Scientist: The target is bacterial orotate phosphoribosyltransferase: MAKEPELRTDLADLLCERSVKTGDFELASGKTASVYVDVKKTVLTGHGATLVGRGLWQLVQHASAEASGVGGLTLGADPLVTAISMAAWEEGRDLAAVIVRKEAKGHGTQQYLERPDSLSEGDEVVAIDDVITTGGSTLDAIERMRDAGLVVRHAVCVVDREDVGAERLAEAGVEMHRLFTLSELLEFSGQK

The starting minibinder is: QNYSEDDLEQFKKDLEWLEDKKRKAEEAGDTAGAQKYQDSIANLKQDYENMGMLDPALAYAAQ

A model of the two together, with the target as the first chain:
Amino acid sequence: MAKEPELRTDLADLLCERSVKTGDFELASGKTASVYVDVKKTVLTGHGATLVGRGLWQLVQHASAEASGVGGLTLGADPLVTAISMAAWEEGRDLAAVIVRKEAKGHGTQQYLERPDSLSEGDEVVAIDDVITTGGSTLDAIERMRDAGLVVRHAVCVVDREDVGAERLAEAGVEMHRLFTLSELLEFSGQK
Amino acid sequence: QNYSEDDLEQFKKDLEWLEDKKRKAEEAGDTAGAQKYQDSIANLKQDYENMGMLDPALAYAAQ
Repeated sequence: MAKEPELRTDLADLLCERSVKTGDFELASGKTASVYVDVKKTVLTGHGATLVGRGLWQLVQHASAEASGVGGLTLGADPLVTAISMAAWEEGRDLAAVIVRKEAKGHGTQQYLERPDSLSEGDEVVAIDDVITTGGSTLDAIERMRDAGLVVRHAVCVVDREDVGAERLAEAGVEMHRLFTLSELLEFSGQK
Repeated sequence: QNYSEDDLEQFKKDLEWLEDKKRKAEEAGDTAGAQKYQDSIANLKQDYENMGMLDPALAYAAQ
């Protein structure tokens, strides 16, 4: 059985190996970027999905032990919400997973959520995102879940880029949590 | 090239929020806060420029 320190180390290893790229990258604009983060490079594998799902599940439980589900904006959150629900099932919790669409589906209904029938009005859902910088897109997903009658008080991400996201979400009544800050991942990468 | 109308709308929302926060910090004499928001504005513009979405991309999209 992996303990929390072993899971955290294994996650950091995998994220640094697959998802975090450092250095001077010449972009199409001619400018340079020093850090690129793409969580999909980790979470779109069975190993990565398993570790990320377990790590996020621990964080969701810490943030809201009674939450009925997790939900986030497509496409970045799609594999995350499923991976979390599978990790919760390992402990006997049949956690709901919600996908928030960018565009309403169909026929004038303005429905933005893909969700199981088990969720009811007033149920709490923790918002999920892969990377939070300004928090704007995360907040948009939260607002759509709230418009559907869900209670959202917490957001959880894999990587916090240490910008204004926590402040912006807090103004909307949402506490932000992260597996890692970008600084933590870069420090871990440099110690290897 | 690497953007959508949703991405442009999100950029506008983010920039508006940040500019308002910066203005309020300046009015309150909160120099550290104003600098923080200015840094975030610069980062936001850089990210969207890297996606081909700032001034030249917006001008081309309007054509």

All structures and binding effects here are predicted from modelled interfaces, not measured.

The first variant makes S40A and M51A in the binder's helix 2. Ser40 hydrogen-bonds to target Asp163, while Met51 has no lasting target contact. Would these mutations likely compromise the hold?

Colleague: Unlikely; the hold is predicted to tighten, so this becomes the working design. Binder Ala40 rests against target Val164, and Ala51 stays uninvolved. A small nonpolar group may suit that valine, but neither mutation can be credited alone.

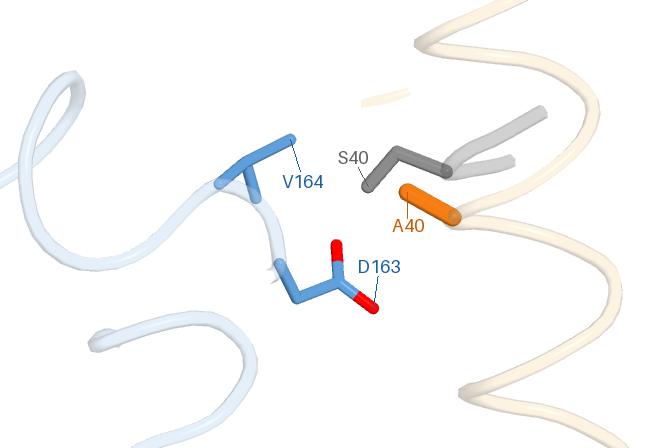
S40A beside target Asp163 and Val164, with the old side chain gray, the new one orange and target residues blue. Throughout, dashed lines are the polar contacts of just the one model drawn; the text goes by what most predictions agree on, which may be fewer bonds.

Scientist: Lys21, in the binder's helix 1, forms salt bridges with target Glu167 and Glu171. What would you anticipate from K21L?

Colleague: A large decline in predicted binding, with no reliable placement of the binder. Leucine cannot pair with those glutamates, so an electrostatic anchor probably disappears.

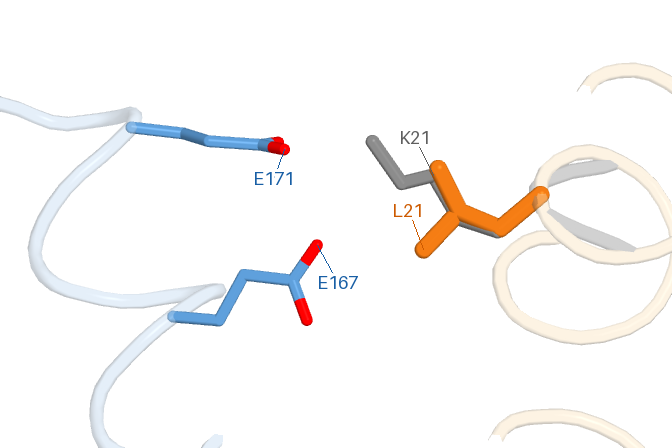
K21L laid onto the working design's pose, near target Glu167 and Glu171.

Scientist: Binder Met53, in helix 3, has no consistent target contact. Does M53V strengthen the hold?

Colleague: No, predicted binding gets weaker. Valine finds no regular partner either, so the contacts don't explain the loss.

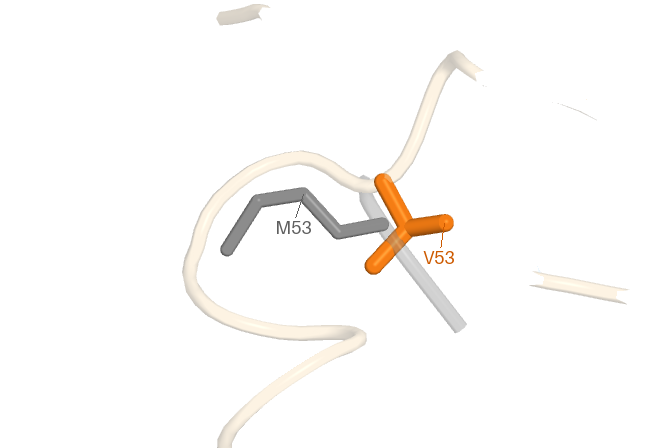
M53V, with no target residue near enough to show.

Scientist: Binder Gln46, in helix 2, lies against target Leu27. Would Q46W likely compromise binding?

Colleague: Yes, a looser hold is predicted. Tryptophan reaches target Leu27 and Ala33, but binder Asn50 loses its contact with target Phe25. The bulky ring may disturb neighbouring packing.

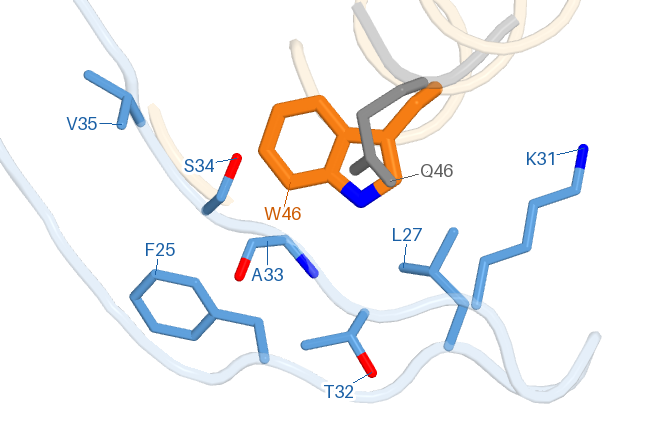
Q46W with target Phe25, Leu27, Ala33 and their neighbours.

Scientist: In helix 1, binder Asp6 touches target Lys102 and sits near the similarly charged Glu103. Binder Asp14 hydrogen-bonds to target Thr134 and forms a salt bridge with Arg168. What would you expect from D6N with D14L?

Colleague: A steep predicted decline. Binder Asn6 grazes target Asp140, while binder Leu14 meets target Thr134 and Arg168 without the polar bonds. The binder shifts: its Gln10 and Trp17 gain hydrogen bonds, but its Leu18 and Tyr37 leave target Val164. Losing Asp14's bonds is a plausible cause, though the mutations aren't separated.

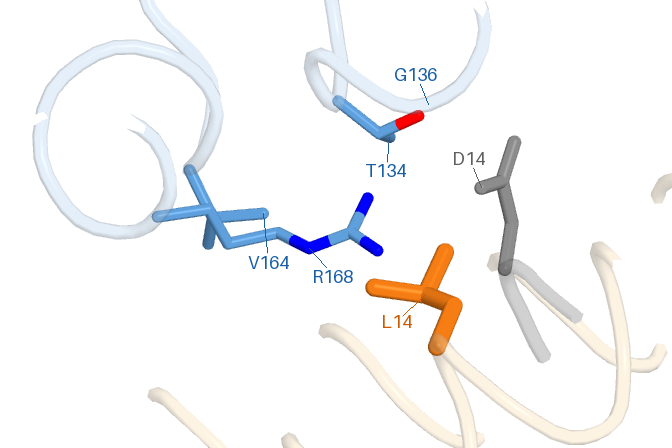
D14L among target Thr134, Gly136, Val164 and Arg168.

Scientist: Binder Lys13, in helix 1, forms a salt bridge with target Asp140, and binder Gln46 touches target Leu27. Does K13E with Q46M strengthen the hold?

Colleague: No, predicted binding stays roughly where it was, and neither is kept. Binder Glu13 only brushes target Arg168, and binder Met46 maintains the contact with target Leu27. The salt bridge seems dispensable, unless the mutations offset each other.

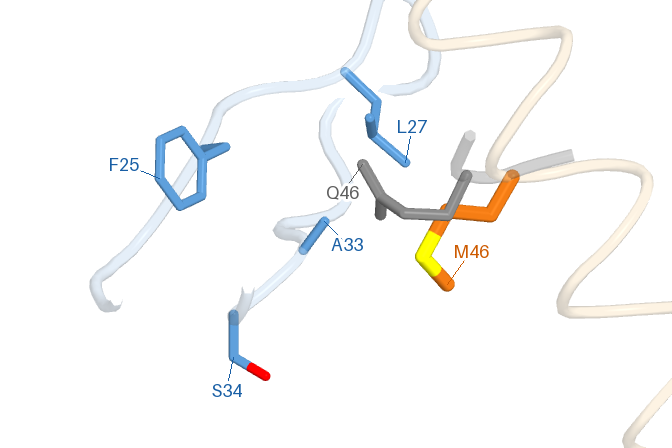
Q46M near target Phe25, Leu27, Ala33 and Ser34.

Scientist: Binder Asp6 still sits against target Lys102, close to Glu103. Would D6Y likely compromise the hold?

Colleague: Unlikely; predicted binding improves, and D6Y joins the working design. The tyrosine nestles against target Leu73, Lys102 and Asp140, and hydrogen-bonds to Asp140. It probably helps by removing charge repulsion while adding a broad ring with a polar tip.

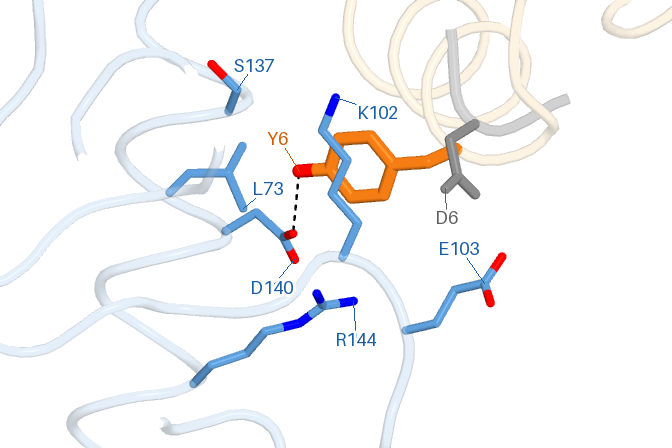
D6Y with target Leu73, Lys102, Glu103 and Asp140.

Scientist: Binder Asp14 bonds with target Thr134 and Arg168, while binder Gln46 now has no stable partner. What would you anticipate from D14Y with Q46M?

Colleague: Much weaker predicted binding. Binder Tyr14 lies against target Thr134, Val164 and Arg168, and binder Met46 stays unengaged. The binder's Trp17 gains packing, but its Asp7 loses a salt bridge to target Lys102, and its Gln10 loses a hydrogen bond to target Gly136's backbone and contact with Ser137. I suspect the ring cannot replace aspartate's polar bonds, though this pair doesn't isolate it.

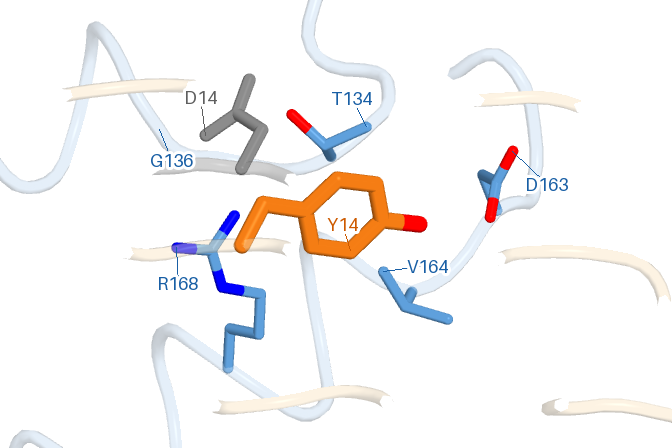
D14Y beside target Thr134, Val164 and Arg168.

Scientist: In helix 2, binder Tyr37 touches target Val164 and Glu167, hydrogen-bonding to the latter. Binder Leu44 just skims target Thr134. Does Y37M with L44Q strengthen binding?

Colleague: No, the modelled hold weakens. Binder Met37 keeps target Val164 but loses Glu167, and binder Gln44 remains marginal. Methionine lacks tyrosine's hydroxyl, which could explain this, although L44Q may contribute.

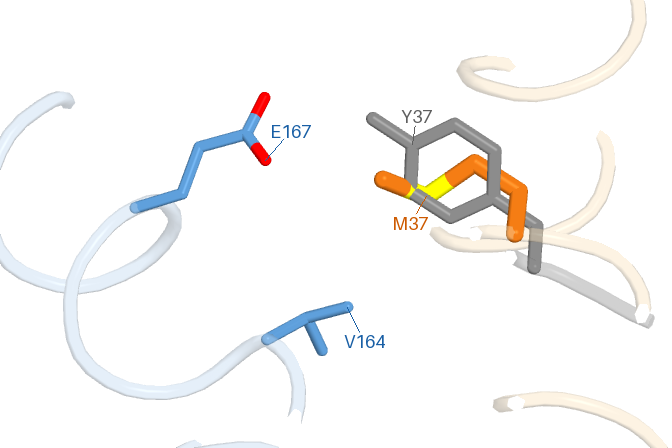
Y37M next to target Val164 and Glu167.

Scientist: Would D14Y alone, replacing the aspartate bonded to target Thr134 and Arg168, likely compromise the hold?

Colleague: Yes, severely, by prediction. Tyrosine again contacts target Thr134, Val164 and Arg168. The binder moves, its Tyr6 leaves target Leu73, and its Asp7 and Gln10 lose the same bonds as before. So D14Y is damaging without Q46M, probably through both lost charge pairing and added bulk.

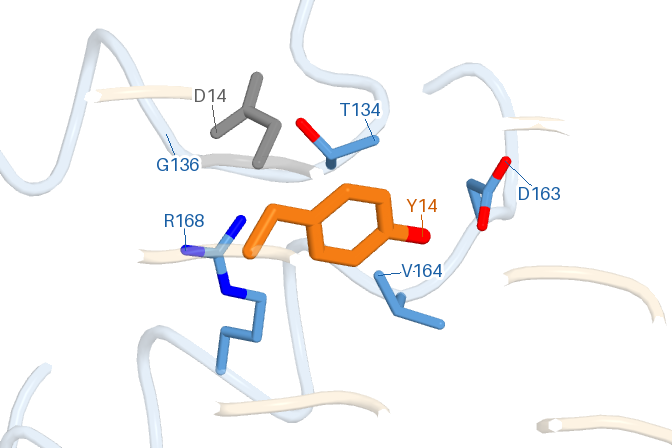
D14Y amid target Thr134, Gly136, Asp163, Val164 and Arg168.

Scientist: Binder Asn43, in helix 2, hydrogen-bonds to target Asp163. What would you expect from N43S?

Colleague: Essentially no predicted change, so the working design keeps asparagine. The shorter serine hardly reaches target Asp163, suggesting that this hydrogen bond adds little, perhaps because water can substitute.

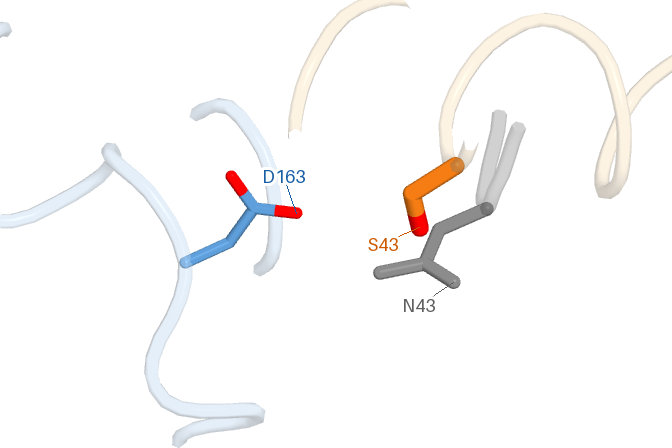
N43S near target Asp163.

Scientist: Binder Asp14 pairs with target Thr134 and Arg168, and binder Ala40 now only lightly contacts target Asp163 and Val164. Does D14E with A40L strengthen the hold?

Colleague: No, predicted binding gets far weaker. Binder Glu14 keeps the hydrogen bond and salt bridge, and binder Leu40 presses against target Asp163 and Val164. Yet the binder repositions, losing its Gln10 bond to target Gly136, its Leu18 contact with target Val164 and its Lys21 bridge to target Glu167. Either larger side chain might push the helices out of place.

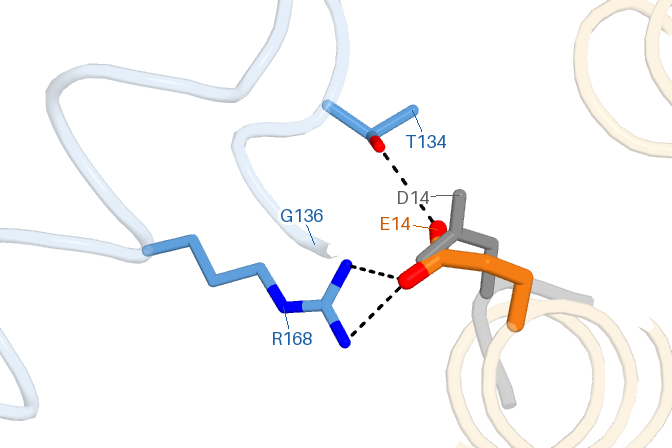
D14E with target Thr134, Gly136 and Arg168.

Scientist: Binder Lys21 still bridges target Glu167 and Glu171. With Tyr6 now in the binder, would K21L likely compromise binding?

Colleague: Yes, the predicted loss is again large. Leucine makes no lasting contact and the binder shifts, breaking its Gln10 bond to target Gly136 and its Tyr37 packing against target Glu167. The gain from D6Y apparently cannot cover for the missing salt bridges.

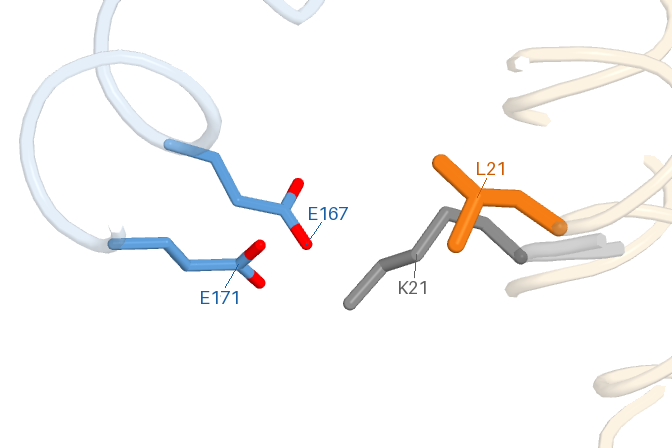
K21L beside target Glu167 and Glu171.

Scientist: What would you anticipate from K21D, replacing that same partner of the target's glutamates?

Colleague: A sharp predicted decline. Binder Asp21 puts negative charge near target Glu171, and binder Tyr37 loses its hydrogen bond and packing with target Glu167. Since neutral and acidic replacements both fare badly, lysine's positive charge and reach probably matter.

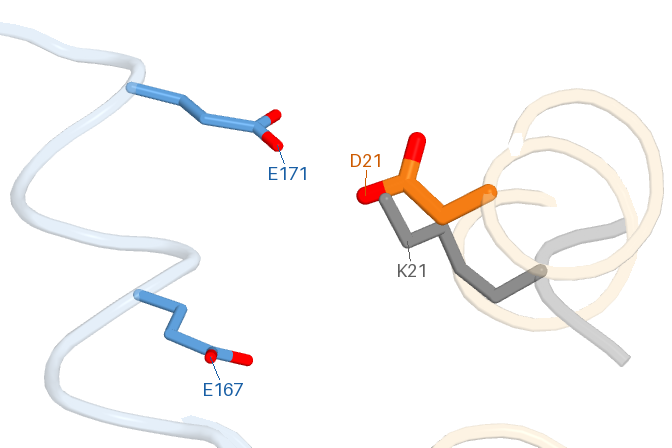
K21D near target Glu167 and Glu171.

Scientist: Binder Tyr6 rests on target Leu73 and Lys102 and hydrogen-bonds to Asp140. Does Y6E strengthen the hold?

Colleague: No, computed binding weakens. Glutamate still touches target Lys102 but brings negative charge back beside Glu103, and binder Gln10 loses its bond to target Gly136. As with the original aspartate, repulsion and reduced packing are the likely costs.

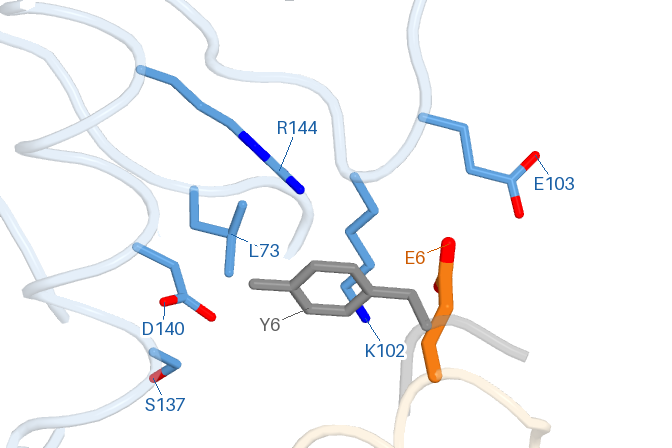
Y6E among target Leu73, Lys102, Glu103 and Asp140.

Scientist: Which design comes out best overall?

Colleague: The one carrying D6Y, S40A and M51A, predicted to bind far better than the start, with a confidently modelled interface: QNYSEYDLEQFKKDLEWLEDKKRKAEEAGDTAGAQKYQDAIANLKQDYENAGMLDPALAYAAQ

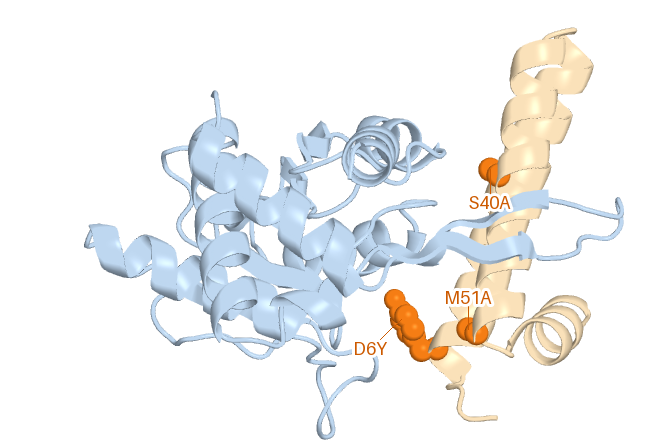
The final complex, with the target pale blue, the binder pale orange and the side chains changed by D6Y, S40A and M51A as orange spheres.

Scientist: So what does this target want from a binder?

Colleague: The predictions favor an interface carried by helix 1 and supported by helix 2. Binder position 21 wants a long, positive side chain facing target Glu167 and Glu171. Position 14 favors aspartate for target Thr134 and Arg168, and position 6 favors tyrosine for target Leu73, Lys102 and Asp140.

Around target Val164, the modelled binder places Trp17, Leu18 and Tyr37, with a small alanine at 40. Its Tyr37 and Lys36 also bond to target Glu167, its Asp7 to target Lys102, and its Gln10 to target Gly136's backbone, a bond many weaker variants lose.

The predictions argue against acids at binder positions 6 and 21, leucine at 21, tyrosine at 14, tryptophan at 46 and valine at 53, and against enlarging 14 and 40 together. They favor extra packing only where it leaves the charged anchors and the binder's placement intact.